Engineer: The target is the phenylpyruvate tautomerase PptA from Spirochaetales, of the 4-oxalocrotonate tautomerase family, and the binder is a nanobody.

Target sequence, possibly a single domain: MPLVKISVRDSWTSERIKELNKVVHEGLVSALKIEDRDFFHRVYKFSKEDFVFPDFKSENFMIIELHLFPGRTDEQKEAVYREICQNVGKLGVAPADIFIQIIEQPDINWGIGGKARK

Starting nanobody: QVQLQESGGGLVQAGGSLRLSCAASGYSISNYLMGWYRQAPGKEREFVAAIDTDGITFYADSVKGRFTISRDNAKNTVYLQMNSLKPEDTAVYYCAAYQTRGVMRMYWGQGTQVTVSS

Folding the sequences together gives this model.
């Protein structure tokens, strides 16, 4: 069950963001074998002044933060990077513009329905 | 020092084909994400195609199905086969090498002009 945060420029339209969420999620389903309903995304749109990155990045630059339960293997993490870049690339986004960070937290750090995941 | 030299640009009729080459020296391309970008006058440089160290390819939506990127690590060369060319493909095309492991760096070629007449 990943919590997904995607940071993009405010030039992204609502329709393009809908497609972005879909193809990122499909990459997670493929790489991590999560269920399709495990779809928890937040998209953050930044003005030009509020999203600073090196000049070799384009207006398609994005940061994708993936908050995961612990226990994923290195192979699964590599598949996440590959599958997401491949899927988002079909939208015309260069792989050099896709910056992915995996953030794992121990089970005690996940609270759902007032209880720790354990 | 990394050096990239493009060749194969020129003038071509709409519907025609061109093949761009990018010869690298000073390093082996086998360890780099290689890509093609283009810049039309008065526009920002935009992503065209990329190929990673495992041979996985990425394409901008505007060129998908018409352009094919490939690499020949033995010849230290990257290619862009451009078919079904349109006037909107007119641009200077740049080869790029992107280092995704370790220190992130992008190296650029000098560019080659592609002009598509209607």
């Amino acid at each position: 069950m990943p919590l997904v945060k995607i940071s993009v420029r405010d030039s992204w339209t609502s329709e393009r963001i809908k497609e972005l969420n879909k193809v990122v999620h499909e990459g997670l389903v493929s790489a991590l074998k999560i269920e399709d309903r495990d779809f928890f995304h937040r998209v953050y749109k930044f003005s030009k002044e509020d999203f600073v990155f090196p000049d070799f990045k384009s207006e398609n630059f994005m940061i994708i933060e993936l908050h995961l339960f612990p226990g994923r293997t290195d192979e699964q993490k590599e598949a996440v990077y590959r599958e997401i870049c491949q899927n988002v690339g079909k939208l015309g986004v260069a792989p050099a513009d896709i910056f992915i960070q995996i953030i794992e937290q121990p089970d005690i750090n996940w609270g759902i329905g007032g209880k720790a995941r354990k | 020092q990394v050096q990239l030299q493009e060749s194969g640009g020129g003038l071509v009729q709409a519907g025609g084909s061109l093949r761009l080459s990018c010869a690298a020296s000073g390093y082996s391309i086998s360890n780099y994400l290689m890509g093609w970008y283009r810049q039309a006058p008065g526009k920002e440089r935009e992503f065209v195609a990329a190929i990673d160290t495992d041979g996985i390819t990425f394409y901008a939506d505007s060129v998908k199905g018409r352009f094919t990127i490939s690499r020949d690590n033995a010849k230290n060369t990257v290619y862009l086969q451009m078919n079904s060319l349109k006037p909107e493909d007119t641009a200077v095309y740049y080869c790029a090498a992107y280092q995704t492991r370790g220190v992130m760096r992008m190296y650029w070629g000098q560019g080659t002009q592609v002009t598509v007449s209607s």

Where is the site?

Analyst: It spans the target's helical residues Cys85, Gln86, Gly89 to Leu91, Pro95 and Ala96, plus loop residues Asp55 to Lys57 and Gly92 to Ala94. Numbering runs sequentially along each chain, without an antibody scheme. All structures and binding outcomes here are computed predictions, not measurements.

Engineer: Each round modifies the incumbent, the best design so far. What does valine in place of the binder's Leu33, in CDR1, do?

Analyst: It ranks far higher and becomes the incumbent. Leucine lies against the target's Pro95 and Ala96, while valine touches only Pro95. The shorter side chain probably lets the two surfaces settle together more comfortably.

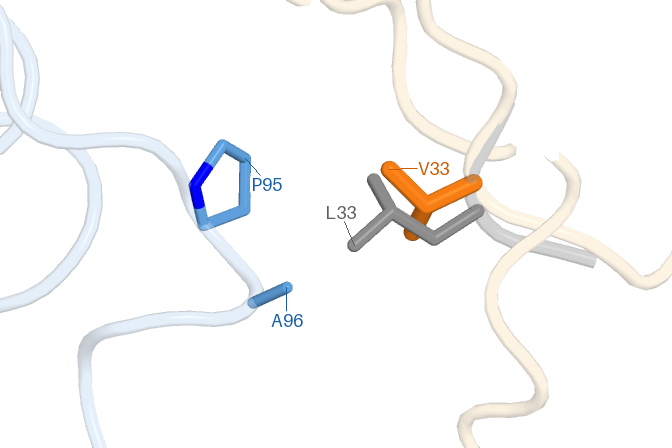
Valine replacing Leu33 near Pro95 and Ala96, with the old side chain gray, the new orange and the target blue. The close-ups each come from a single predicted structure, whose polar contacts are dashed; a bond that most other predictions lack is treated as absent in the text.

Engineer: In CDR2, what about glycine in place of Phe58 with valine in place of Tyr59?

Analyst: The pair ranks far lower, with no reliable binding arrangement. Phe58 covers the target's Cys85, Gly89 and Pro95, while Tyr59 only grazes its Gly89 and Gly92. Removing the ring at 58 plausibly leaves a hollow, though either replacement could be responsible.

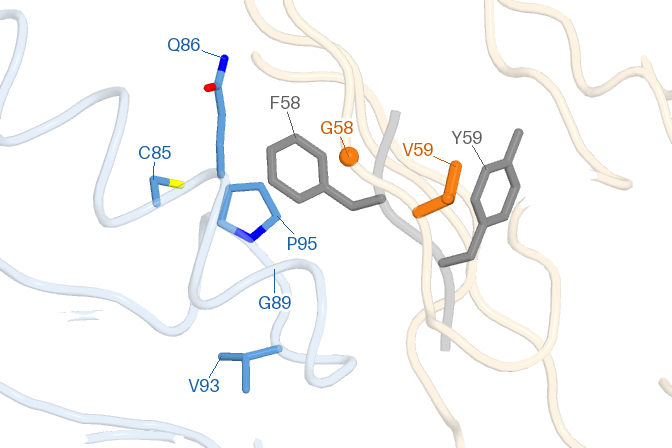
Glycine replacing Phe58 and valine replacing Tyr59, near target Cys85, Gly89 and Pro95.

Engineer: And tyrosine in place of Phe58, alone?

Analyst: The ranking is about level, so the incumbent stays. Tyrosine keeps the ring's contacts and also reaches the target's Gln86. The added hydroxyl seems tolerated, with no evident benefit.

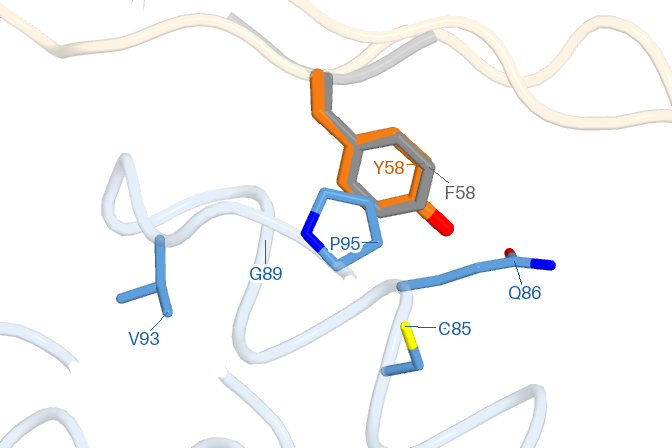
Tyrosine replacing Phe58, near target Cys85, Gln86 and Pro95.

Engineer: What about arginine in place of Phe58, with lysine in place of Arg105 in CDR3?

Analyst: This ranks far lower, and its placement on the target is uncertain. Arg105 only brushes the target's Phe56, and lysine preserves its charge. A charged group on the mostly nonpolar Cys85 and Pro95 patch is the likelier problem, but this round cannot separate them.

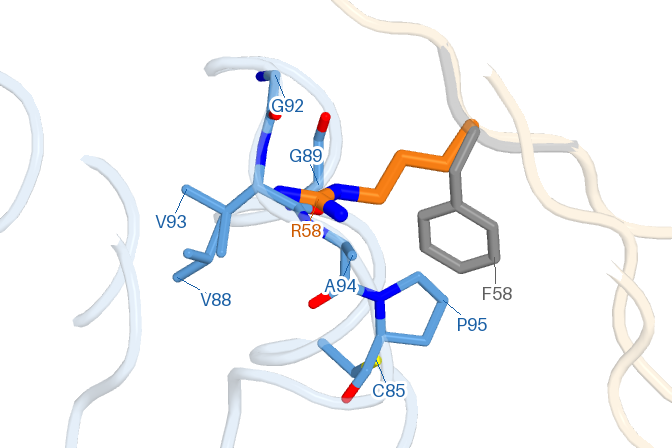
Arginine replacing Phe58, laid onto the earlier design's pose near target Cys85, Gly89 and Pro95.

Engineer: Suppose tyrosine in place of Phe58 comes with proline in place of Gly102, in CDR3?

Analyst: The design ranks higher, and both replacements carry forward. Tyr58 again adds the target's Gln86, while neither residue at 102 makes steady contact. Since tyrosine alone is neutral, the gain appears to need proline, which may stiffen the loop.

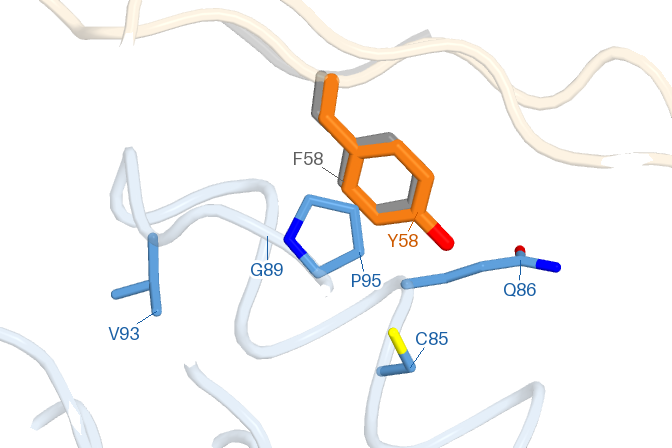
Tyrosine replacing Phe58, near target Gln86, Gly89 and Pro95.

Engineer: Elsewhere in CDR3, how does leucine in place of Tyr98 fare?

Analyst: It ranks lower. Tyrosine rests against the target's Phe56 and Ala96 and hydrogen-bonds to its Lys57. Leucine retains only Ala96, suggesting that being hydrophobic is not enough here.

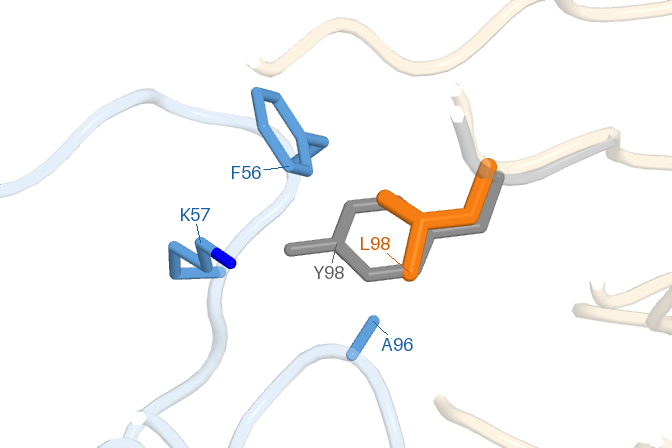
Leucine replacing Tyr98, near target Phe56, Lys57 and Ala96.

Engineer: What of histidine in place of Tyr58, with valine in place of Arg105?

Analyst: Together they rank far lower, leaving no dependable model of the complex. Histidine is smaller and more polar than the ring covering the target's Cys85 and Pro95, and valine may disturb CDR3. Either could account for the drop.

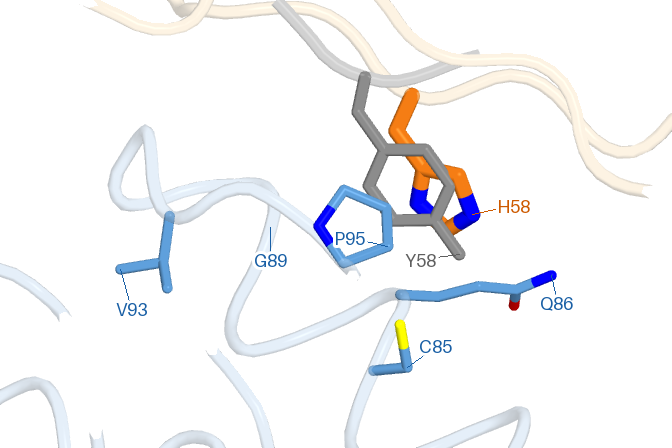
Histidine replacing Tyr58, near target Cys85, Gln86 and Pro95.

Engineer: And methionine in place of Tyr58, with glutamine in place of Tyr59?

Analyst: That combination falls far lower. Methionine keeps the target's Cys85, Gln86 and Pro95 but misses Gly89, which glutamine only skims. In the framework, the binder's Tyr37 gains contact with target Ala94, but its Lys64 loses a hydrogen bond to the backbone of target Lys90. A flat ring may cover the helix better, though both replacements could contribute.

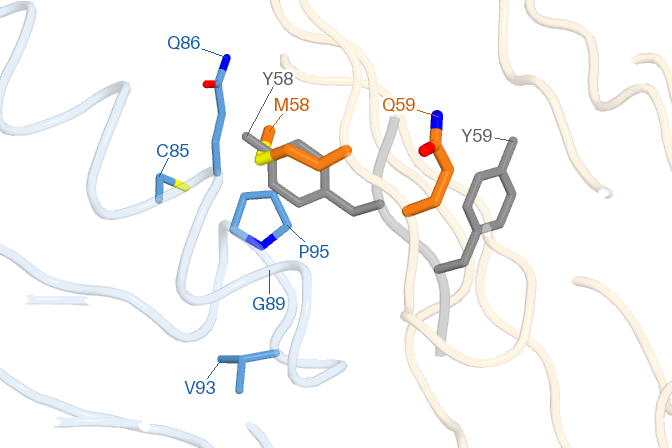
Methionine replacing Tyr58 and glutamine replacing Tyr59, near target Cys85, Gly89 and Pro95.

Engineer: How about histidine in place of Tyr98?

Analyst: Histidine ranks lower. It preserves the hydrogen bond to the target's Lys57 and the contact with Ala96, but loses Phe56. The bond apparently cannot make up for a smaller, more polar ring.

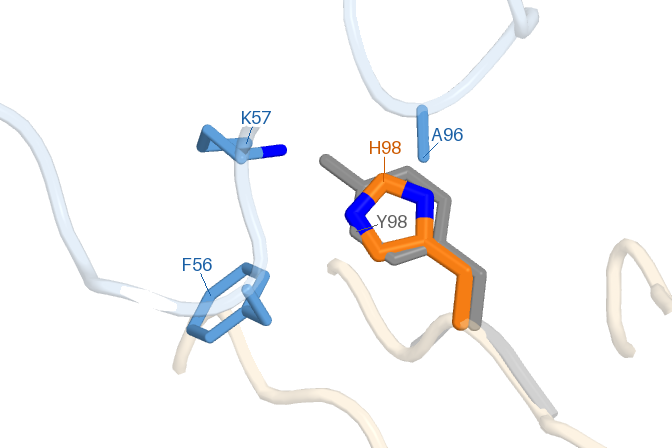
Histidine replacing Tyr98, near target Phe56, Lys57 and Ala96.

Engineer: Further along CDR3, what does tyrosine in place of Met106 do?

Analyst: It sends the design far lower. Both side chains meet the target's Phe56, but the binder's Val33 now loses target Pro95. The bulky ring may push the nanobody out of position, where flexible methionine can adapt.

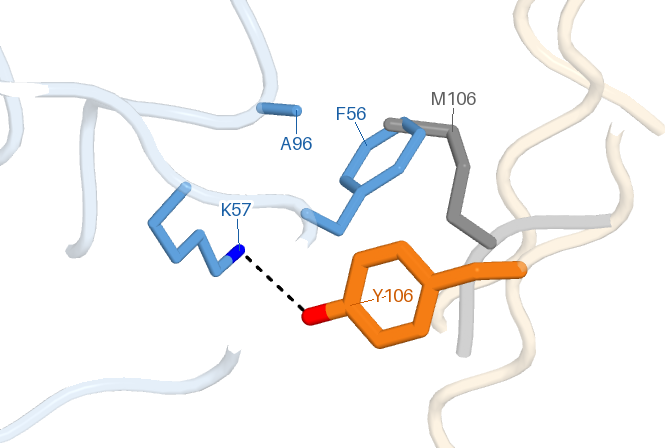
Tyrosine replacing Met106, near target Phe56, Lys57 and Ala96.

Engineer: What happens with serine in place of Tyr98?

Analyst: The result ranks far lower, with no trustworthy pose. Serine is probably too short to span the target's Phe56 and Ala96 as tyrosine does.

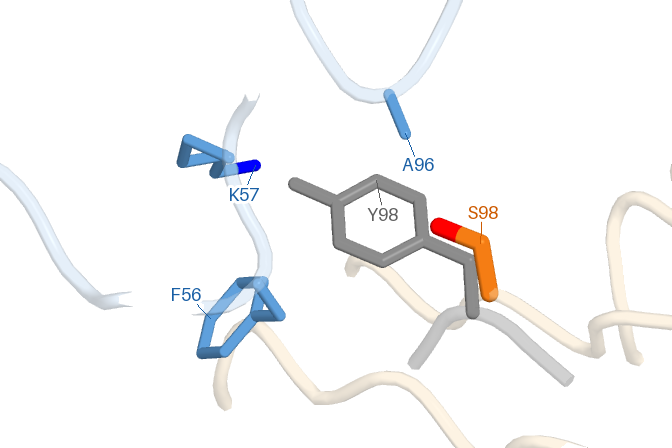
Serine replacing Tyr98, near target Phe56, Lys57 and Ala96.

Engineer: And lysine in place of Tyr98?

Analyst: Lysine ranks far lower too, and the complex is again uncertain. It has length but no flat face for the target's Phe56, and its positive charge may be repelled by target Lys57.

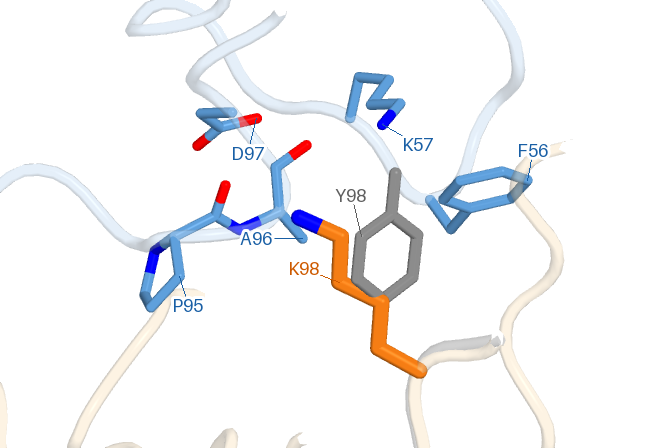
Lysine replacing Tyr98, laid onto the earlier design's pose near target Phe56, Lys57 and Ala96.

Engineer: Back in CDR1, what about tyrosine in place of Val33?

Analyst: This one ranks lower. Tyrosine still touches the target's Pro95, but the binder's Tyr58 loses target Gln86. With leucine also trailing valine, space at this position looks limited.

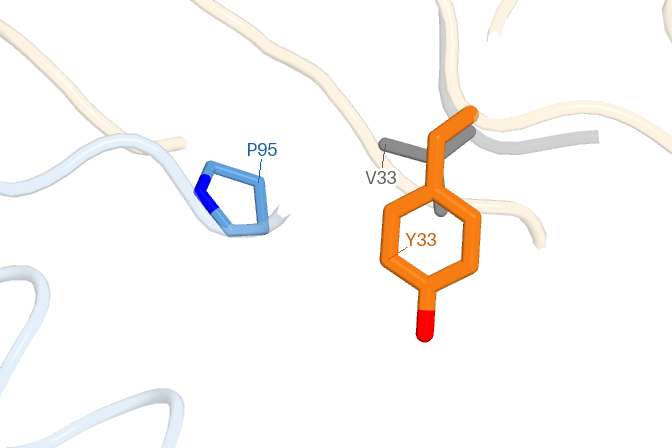
Tyrosine replacing Val33, near target Pro95.

Engineer: In CDR2, how do leucine in place of Ile56 and tryptophan in place of Tyr59 fare together?

Analyst: They rank far lower. Leucine keeps the target's Gln86 and adds Arg82, while tryptophan makes only glancing contact with its Gly89 and Lys90. The binder's Lys64 again loses its backbone hydrogen bond, as with glutamine at 59. Tyr59 may help support that bond, but it is never replaced alone.

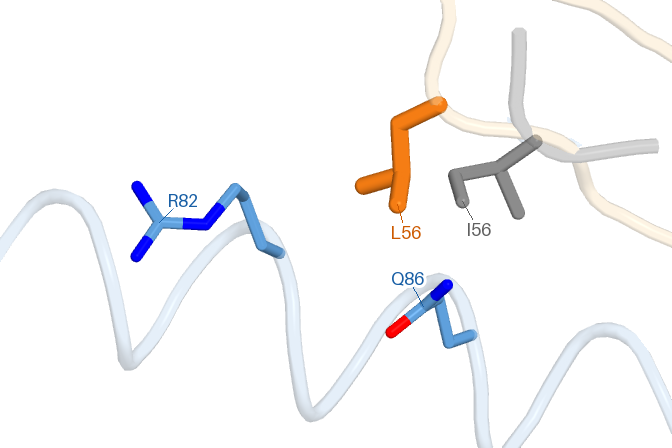
Leucine replacing Ile56, near target Arg82 and Gln86.

Engineer: What about phenylalanine in place of Tyr98?

Analyst: It ranks about the same, and the incumbent keeps tyrosine. The ring still meets the target's Phe56 and Ala96, although the Lys57 hydrogen bond goes and the binder's Tyr58 slips off target Gln86. The ring therefore seems to matter more than the hydroxyl.

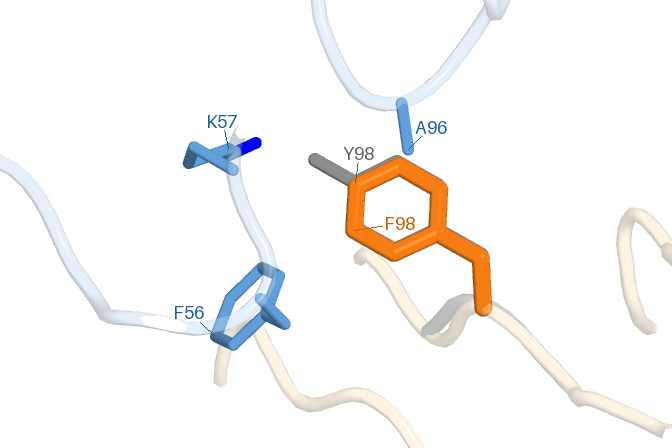
Phenylalanine replacing Tyr98, near target Phe56, Lys57 and Ala96.

Engineer: And asparagine in place of Tyr98?

Analyst: Asparagine comes out far lower. It loses the target's Phe56 and Lys57 and scarcely reaches Ala96. Like serine, it is likely too small and polar for this surface.

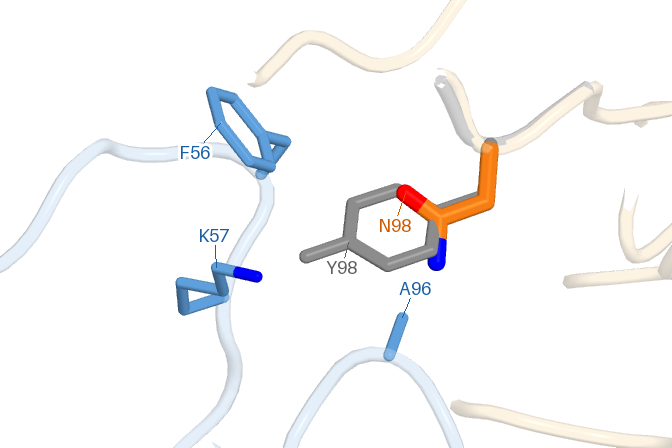
Asparagine replacing Tyr98, near target Phe56, Lys57 and Ala96.

Engineer: Also in CDR3, what does glutamate in place of Met104 do?

Analyst: It ranks higher and becomes the incumbent. Methionine lies on the target's Phe99, whereas glutamate rests against its Phe56 and forms a salt bridge with Lys57. The binder's Tyr98 gives up its hydrogen bond to that lysine, so pairing opposite charges appears to be the better arrangement.

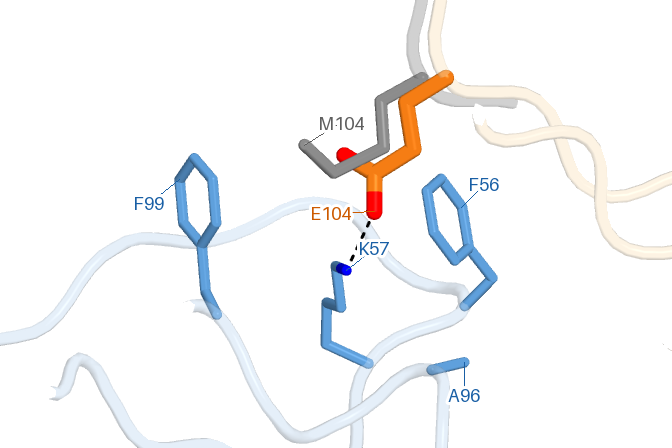
Glutamate replacing Met104, near target Phe56, Lys57 and Phe99.

Engineer: Which design is best overall?

Analyst: This incumbent, carrying Val33, Tyr58, Pro102 and Glu104. It ranks far higher than the start, and its interface is predicted with confidence.

Final sequence: QVQLQESGGGLVQAGGSLRLSCAASGYSISNYVMGWYRQAPGKEREFVAAIDTDGITYYADSVKGRFTISRDNAKNTVYLQMNSLKPEDTAVYYCAAYQTRPVERMYWGQGTQVTVSS

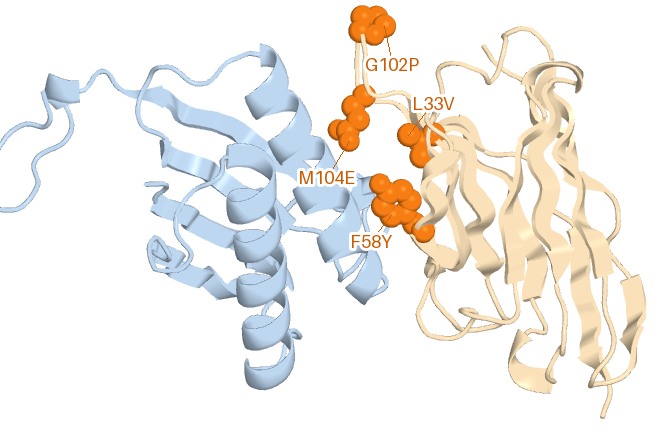
The final complex, with the target pale blue, the binder pale orange and the side chains that differ from the start as orange spheres.

Engineer: So what does this target want from a binder?

Analyst: The predictions favor nonpolar cover around the target's Pro95, supplied by a compact Val33, by phenylalanine or tyrosine at binder position 58, and by the binder's Phe47 and Ala50, which go untested. Along the target helix, the binder's Ile56 meets Gln86 and its Lys64 bonds to the backbone of Lys90.

They also favor tyrosine or phenylalanine at binder position 98, although in the final model that ring contacts only target Ala96. The binder's Glu104, Met106 and Trp108 surround target Phe56, with the glutamate's negative charge answering Lys57. Proline at binder position 102 seems to help indirectly.

They disfavor larger side chains at binder position 33, tyrosine at 106, and small, aliphatic or more polar residues at 98. Losing the six-membered ring at 58 or changing Tyr59 also looks risky, though that evidence comes only from paired replacements.